Student: The target is CowN, the nitrogen-fixation sustaining protein of Dechloromonas aromatica: MPQDCACRKTDRYVSFQDIDCTGNARRLMEHLDRQLSIPGRSTAFWEYFAKKRAGSAAAKPDDLFLIHSNINQFREFFEQWNDSDALSLLLQIEEECC

The starting antibody Fv is: VH: QVQLQESGPGLVKPSETLSLTCTVSGFSVSSYASHWVRQAPGKGLEWLGVIKFEERTHYNTPFTSRLTISVDTSKNQFSLKLSSVTAADTAVYYCARGKQLALDHWGQGTLVTVSS VL: EIVLTQSPDFQSVTPKEKVTITCRASQSVFKVLHWYQQKPDQSPKLLIKHASTLESGIPSRFSGSGSGTDFTLTINSLEAEDAATYYCQQSYSSPRTFGQGTKLEIK

This is the structural model for those sequences.
């Protein structure tokens, strides 16, 4: 589920008091990219997601927005492939970052 | 210096609402998850719920109909209201800050007794 | 809801001994498990986060290990001030849950 109400009132890319939300989103995408580079782990959804992430000439969504908009897909994927570090990071982003 | 402090009445009558406030300093209540945890005398820790981003709440299952957690960002406080209390709600109540999914700082706790 | 079961419930130990406390989860919490210490009449204090990461300011005699369902807190050379109740807690799934606690007493 997206987490966008109160979060848009504050700086969603810059952590307050030592939370690096932009960096954590980037690190999560690095985990995703590593997993997707392994044959057999990508799906039609992740191919569609890659297109959304690349964006268009008019709009390119940021990583944090894409993570929040697809949190259940990320969770199920990292659970499926037993990526405990990615799961911990995903849950931290969900709790600490807009 | 990160600090949390519970305040509120120490005695509440059965069927009434238990109301506590946590005043925080050293961080903004809007920047971290805010938790309530309680401990009945001689018993273990029981997680009650969390509020994040000023409005997103999750409550422990037995409390979903009776518990409200809220934030007042202007006072840097968050609060707990537990309705329809009984003697089983007698406990030390702690507020705590969530960071990296752990509860990294806790208040000193306040005993609330539910008694006629 | 994920139930955390600690073992033992109680242990009386001599200073300088190694102590091991276990926590078993009813389903995988991956590494999202934390340990707290509560001394008598005090609030809990975070010791270890994410199974094995020692919190700043906590003595190095404390360590944690495990993943999935089986976790261990180890105190390598027990000191008198370690007399306390120890709780594991998972943050993988809502609701968050605590183990029932393990009370350590020092002889």
């Amino acid at each position: 589920m997206p987490q966008d109400c109160a979060c848009r009132k504050t700086d969603r890319y810059v952590s307050f008091q030592d939370i690096d939300c932009t960096g954590n989103a980037r690190r999560l995408m690095e985990h995703l990219d590593r997993q997707l580079s392994i044959p057999g782990r990508s799906t039609a959804f992740w191919e569609y997601f890659a297109k959304k992430r690349a964006g268009s000439a008019a709009a390119k969504p940021d990583d944090l927005f894409l993570i929040h908009s697809n949190i259940n897909q990320f969770r199920e994927f990292f659970e499926q492939w037993n990526d405990s570090d990615a799961l911990s990071l995903l849950l931290q982003i969900e709790e600490e970052c807009c | 210096q990160v600090q949390l402090q519970e305040s509120g009445p120490g005695l509440v009558k059965p069927s009434e609402t238990l109301s506590l406030t946590c005043t925080v300093s050293g961080f903004s209540v809007s920047s971290y998850a805010s938790h309530w945890v309680r401990q009945a005398p001689g018993k273990g820790l029981e997680w009650l719920g969390v509020i994040k981003f000023e409005e997103r709440t999750h409550y422990n299952t037995p409390f979903t109909s009776r518990l409200t957690i809220s934030v007042d960002t202007s006072k840097n406080q968050f609060s707990l209201k537990l309705s329809s209390v009984t003697a089983a709600d007698t406990a030390v109540y702690y507020c705590a800050r969530g960071k990296q999914l752990a509860l990294d700082h806790w208040g000193q706790g306040t005993l609330v007794t539910v008694s006629s | 809801e994920i139930v955390l079961t600690q073992s033992p419930d109680f242990q009386s130990v001599t200073p300088k001994e190694k102590v091991t406390i276990t926590c078993r989860a009813s389903q995988s919490v991956f590494k999202v498990l934390h340990w707290y210490q509560q001394k008598p009449d005090q609030s809990p204090k975070l010791l270890i986060k994410h199974a094995s990461t020692l919190e700043s300011g906590i003595p190095s005699r404390f360590s944690g290990s495990g993943s999935g369902t089986d976790f261990t807190l180890t105190i390598n050379s027990l000191e008198a001030e370690d007399a306390a109740t120890y709780y594991c807690q998972q943050s993988y799934s809502s609701p968050r849950t605590f183990g029932q606690g393990t009370k350590l007493e020092i002889k």

Where do they meet?

Tutor: All the structures and binding outcomes here are computed, and none is measured. Numbering runs sequentially along each chain; antibody residues carry VH or VL, and unlabelled residues are CowN's.

The site is largely helical and acidic. VL Arg96 forms a salt bridge with Glu95, which also touches VH Ala33, VH Lys52 and VH Leu101. Other VL residues cover the stretch from Glu79 to Leu91. VH Tyr32 and VH Lys99 meet Asp18 in a loop, while VH Phe53 rests against Cys7, Cys97 and Cys98. Each step is compared with the reference, the best design so far.

Student: Is it true that VH Y32N with VL R96K would leave binding unaffected?

Tutor: No, predicted binding drops. VH Asn32 loses the tyrosine's hydrogen bond to Asp18 and only grazes Ile19, and the VH Lys99 salt bridge goes too. VL Lys96 still pairs with Glu95. A looser hold around Asp18 may be responsible, but the two mutations aren't separated.

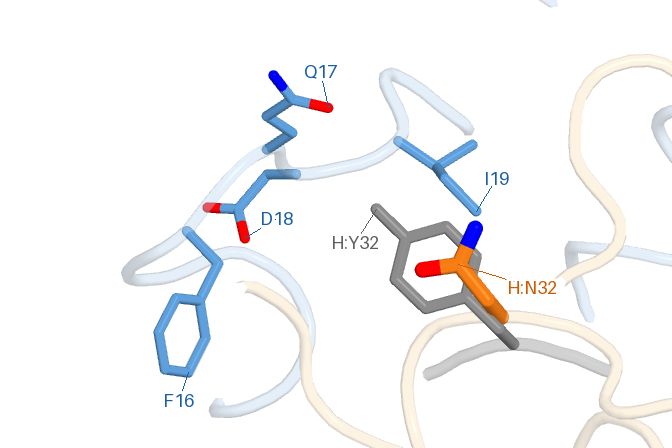
VH Y32N near Asp18 and Ile19, with the old side chain gray, the new one orange and target residues blue. These views use one predicted model apiece and draw its polar contacts as dashes; a bond that most other predictions lack is treated as absent in the text.

Student: Is VH F27Y an improvement over the reference?

Tutor: No, it's predicted to be on par. Neither ring touches CowN steadily. Backbone hydrogen bonds appear nearby with Met1 and Arg8, while the salt bridge to Asp18 disappears. The start remains the reference.

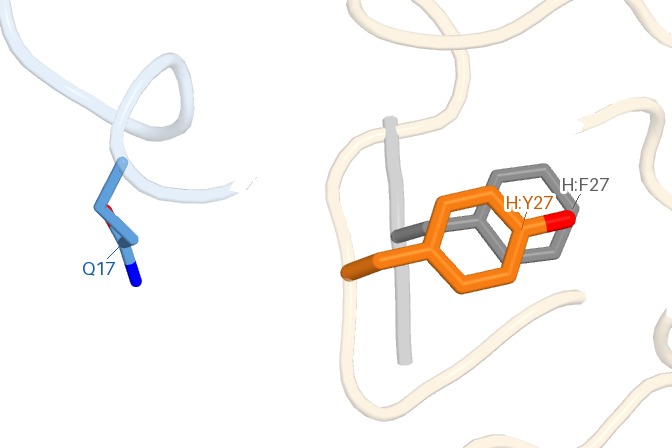
VH F27Y, shown with Gln17.

Student: Would a variant with VH S28P and VL K31N lose grip on the target?

Tutor: No, its modelled grip tightens, and it becomes the reference. VH Pro28 lays its nonpolar ring against Phe16, where serine had no lasting contact. VL Asn31 stays against Ser84 and trades the lysine's salt bridge with Asp85 for a hydrogen bond. Either mutation, or both, could supply the gain.

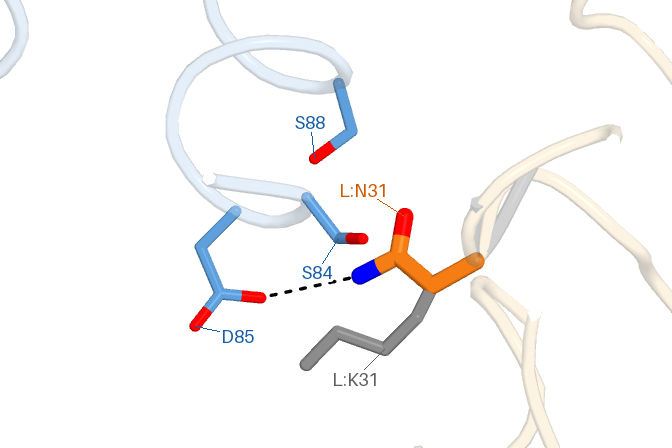
VL K31N beside Ser84, Asp85 and Ser88.

Student: Would I regret ordering VH E55G/Q100R with VL N31K?

Tutor: Probably; predicted binding gets worse. VH Arg100 keeps the glutamine's contacts with Gln92 and Glu96, VH Gly55 merely brushes Met1, and VL Lys31 restores the Asp85 salt bridge. VH Leu101 loses Ser88, but the contacts offer no clear explanation.

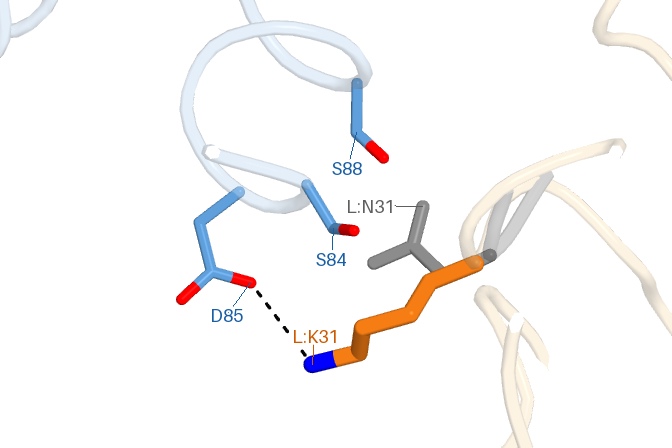
VL N31K beside Ser84, Asp85 and Ser88.

Student: What happens if we go with VH K99H and VL F30V/Y92I?

Tutor: Computed binding gets far weaker. VL Phe30 lies across Glu79, Asn82 and Leu87, whereas the smaller valine reaches only Ser84. VL Ile92 keeps Leu91 but has no hydroxyl to bond with Glu79. VH His99 replaces the Asp18 salt bridge with hydrogen bonds to that residue's backbone and to Glu96. Removing both VL rings may leave this surface poorly covered, though no mutation is isolated.

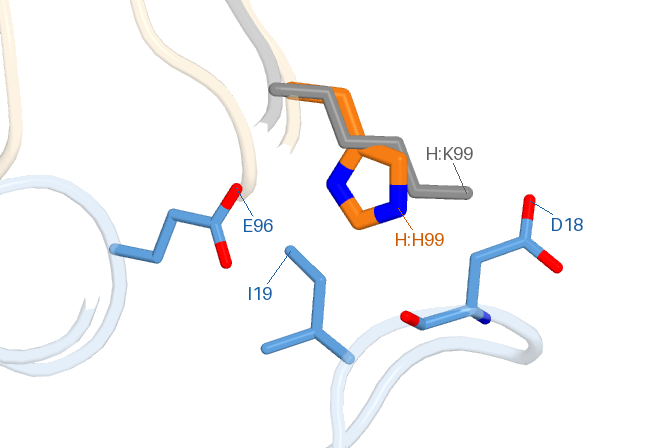
VH K99H among Asp18, Ile19 and Glu96.

Student: Does VH K52Y do anything to binding at all?

Tutor: Yes, it weakens it in the prediction. Both side chains lie against Glu95, but VH Phe53 loses Cys97 and VL Tyr92 loses Leu91. A flexible, positive lysine plausibly suits this acidic patch better than a bulky neutral ring.

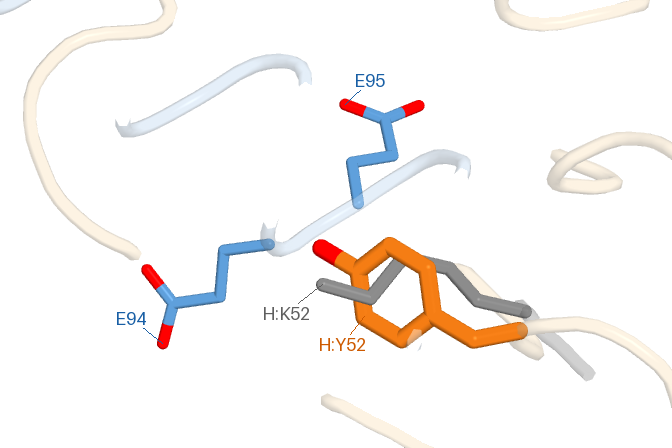
VH K52Y beside Glu94 and Glu95.

Student: Would VH P28S/E54A with VL N31K leave binding unaffected?

Tutor: Yes, predicted binding is essentially unaffected, so the reference stands. VH Ser28 gives up Phe16, VL Lys31 touches Ser84 without bonding to Asp85, and VH position 54 has no steady contact either way. Since this undoes the earlier favorable pair, removing a negative charge near an acidic target may compensate, but the contacts don't establish that.

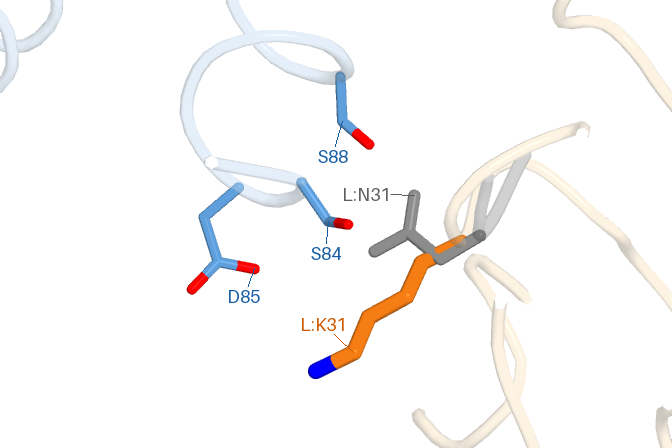
VL N31K, shown with Ser84, Asp85 and Ser88.

Student: Does VH S31R improve on the reference?

Tutor: No, it's computed to be on par and isn't kept. Serine hardly reaches Phe16 and Ile19, while arginine lies against Ile19 and hydrogen-bonds to Ser15 and the Tyr13 backbone. Contacts with Glu96 and Ser88 are lost elsewhere, which may offset the additions, as may the cost of ordering a long side chain.

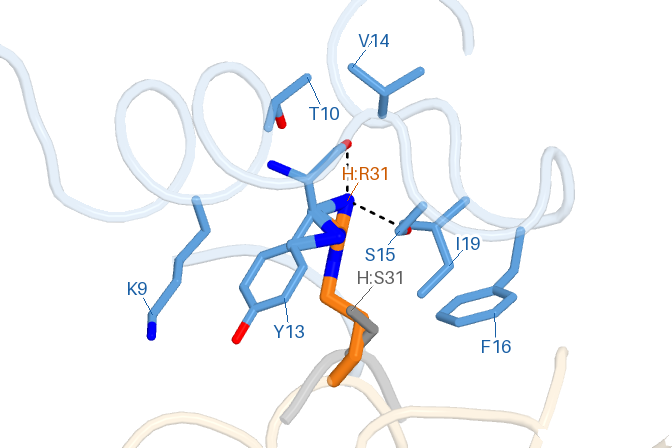
VH S31R near Tyr13, Ser15, Phe16 and Ile19.

Student: If the VH F53V variant were made, would it lose grip?

Tutor: No, its grip is expected to tighten, making it the new reference. Phenylalanine leans on Glu96, Cys97 and Cys98. Valine keeps only Glu96 of these, but adds a backbone-to-backbone hydrogen bond with Glu95, and VH Glu54 now reaches Cys98. The smaller side chain may let the loop sit more comfortably against the helix end.

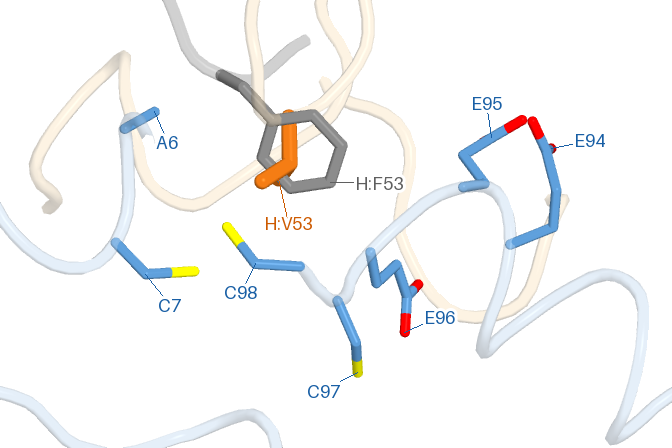
VH F53V beside Glu95, Glu96, Cys97 and Cys98.

Student: Is VL R96H something I'd regret ordering?

Tutor: Probably; predicted binding gets much worse. Arginine forms a salt bridge with Glu95, which the shorter, mostly neutral histidine scarcely reaches. With no other mutation present, this suggests that the charge pair matters a great deal.

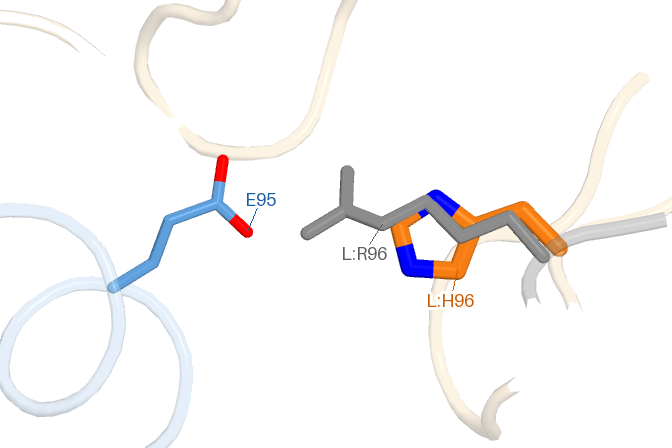
VL R96H, shown with Glu95.

Student: What happens to binding with VH K99N?

Tutor: Nothing really; it's modelled as roughly unchanged, and lysine stays. Asparagine gives up the Asp18 salt bridge and only skims Ile19 and Glu96. VH Tyr32 moves its hydrogen bond from Asp18 to the Gln17 backbone, and VH Ser31 also bonds to Gln17. This salt bridge seems replaceable, perhaps because the loop offers other partners.

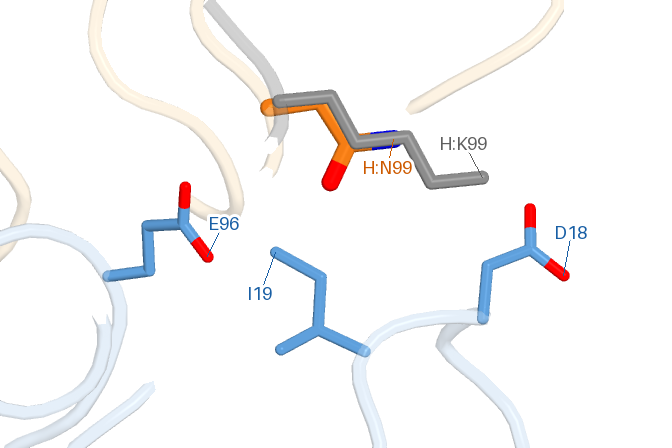
VH K99N among Asp18, Ile19 and Glu96.

Student: Does VH K52L/E54S do anything to binding?

Tutor: Yes, it weakens predicted binding. In the current reference, VH Lys52 and VH Arg56 both form salt bridges with Glu94. Leucine still touches Glu95, but both bridges vanish. VH Ser54 also loses most of the glutamate's contact with Cys5 and Cys98. Together with the tyrosine result, this suggests that VH position 52 prefers a positive charge, although the serine may contribute.

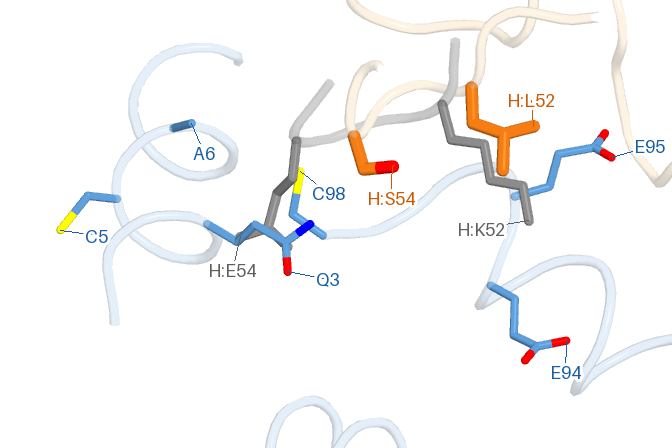
VH K52L/E54S near Cys5, Glu94, Glu95 and Cys98.

Student: Is it true that VL N31K/E55V/Y92L would leave binding unaffected?

Tutor: Yes, essentially so in the prediction, and the reference holds. VL Leu92 exchanges the tyrosine's contacts with Glu79 and Leu91 for contact with Leu87 and a backbone hydrogen bond to Arg75. VL Lys31 pairs with Asp85, and VL position 55 stays out of steady contact. Tyrosine thus seems dispensable at VL position 92, at least in this combination.

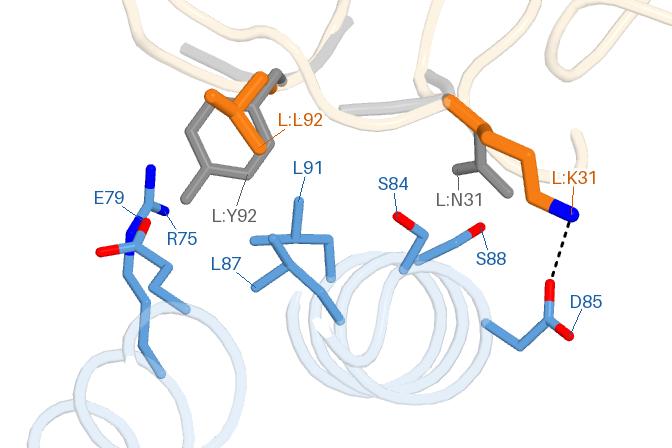
VL N31K/Y92L near Arg75, Glu79, Asp85, Leu87 and Leu91.

Student: Is VH V53F/E54A with VL N31K an improvement?

Tutor: No, it's a predicted setback. VH Phe53 spreads over Ala6, Cys7, Arg8, Cys97 and Cys98 while keeping the valine's contacts, including the backbone bond to Glu95. That bond alone is therefore unlikely to explain valine's advantage. VH Ala54 loses Cys5 and Cys98, and VL Lys31 makes no bond to Asp85. The result fits a preference for valine, though the other mutations could share the blame.

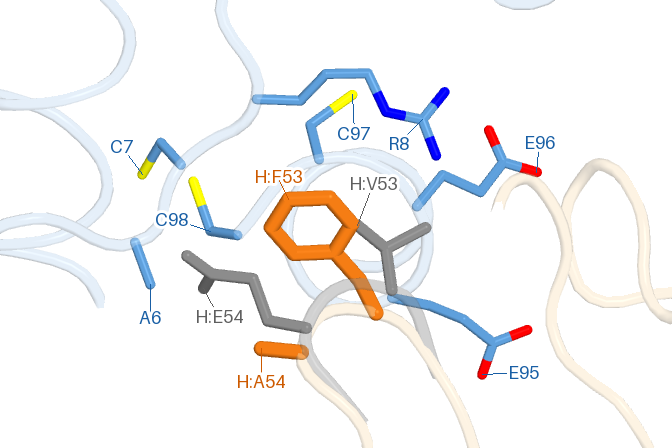
VH V53F/E54A near Ala6, Cys7, Arg8 and Glu95 through Cys98.

Student: Would a VH S31R/E54A/K99Y variant lose grip?

Tutor: No, its modelled grip tightens slightly, and it becomes the reference. VH Arg31 bonds to the Val14 backbone and rests on Phe16, where serine made only glancing contacts with the target. VH Tyr99 replaces the salt bridge with a hydrogen bond to the Asp18 backbone and lies against Asp18 and Ile19. VH Ala54 gives up Cys5 and Cys98. Fuller coverage of the Phe16 loop may help, but no single mutation can be credited.

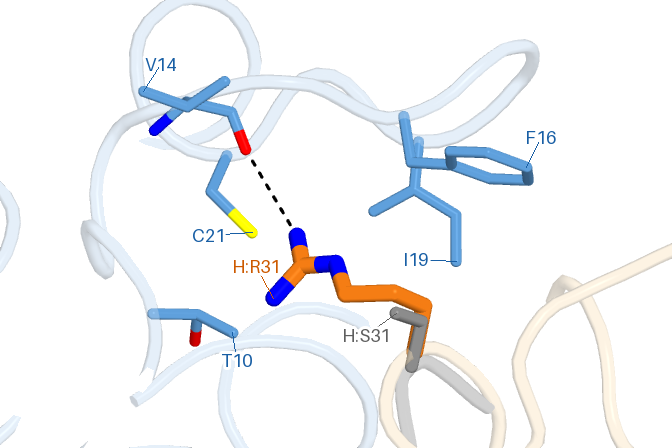
VH S31R near Val14, Phe16 and Ile19.

Student: Which design is best overall?

Tutor: That one, which is predicted to bind far better than the start and has a confidently modelled interface. It carries VH S28P/S31R/F53V/E54A/K99Y and VL K31N: VH: QVQLQESGPGLVKPSETLSLTCTVSGFPVSRYASHWVRQAPGKGLEWLGVIKVAERTHYNTPFTSRLTISVDTSKNQFSLKLSSVTAADTAVYYCARGYQLALDHWGQGTLVTVSS VL: EIVLTQSPDFQSVTPKEKVTITCRASQSVFNVLHWYQQKPDQSPKLLIKHASTLESGIPSRFSGSGSGTDFTLTINSLEAEDAATYYCQQSYSSPRTFGQGTKLEIK

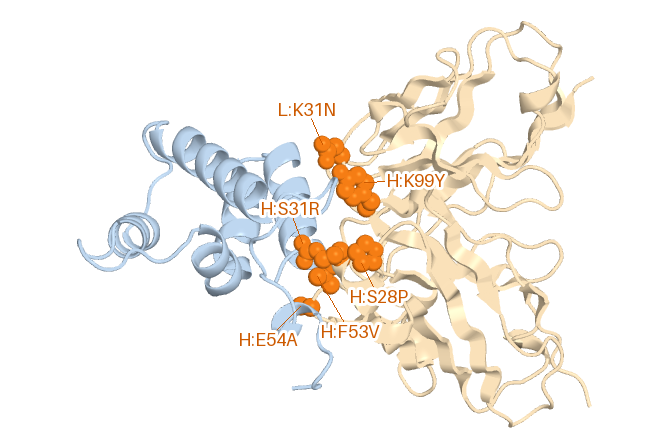
The whole final complex, with CowN pale blue, the Fv pale orange and side chains that differ from the start as orange spheres.

Student: So what does this target want from a binder?

Tutor: The predictions favor long, positive side chains facing Glu94 and Glu95, above all VL Arg96, along with VH Lys52. Next door they prefer compact VH Val53 to phenylalanine. Along the helical surface, the best design keeps nonpolar contact through VH Leu101 and VL Phe30, though neither is varied alone.

At the loop around Phe16 and Ile19, they favor close packing and hydrogen bonds to the backbone, supplied by VH Pro28, VH Arg31, VH Tyr32 and VH Tyr99. Support for those, and for polar VL Asn31 at Asp85, comes only from combined mutations.

They argue against histidine at VL position 96, neutral bulk at VH position 52, and, less certainly, shrinking VH Tyr32 or removing both VL Phe30 and VL Tyr92. Avoid judging by added contacts or charge pairs alone: in these models the salt bridge to Asp18 can go at little cost, while the one to Glu95 is worth protecting.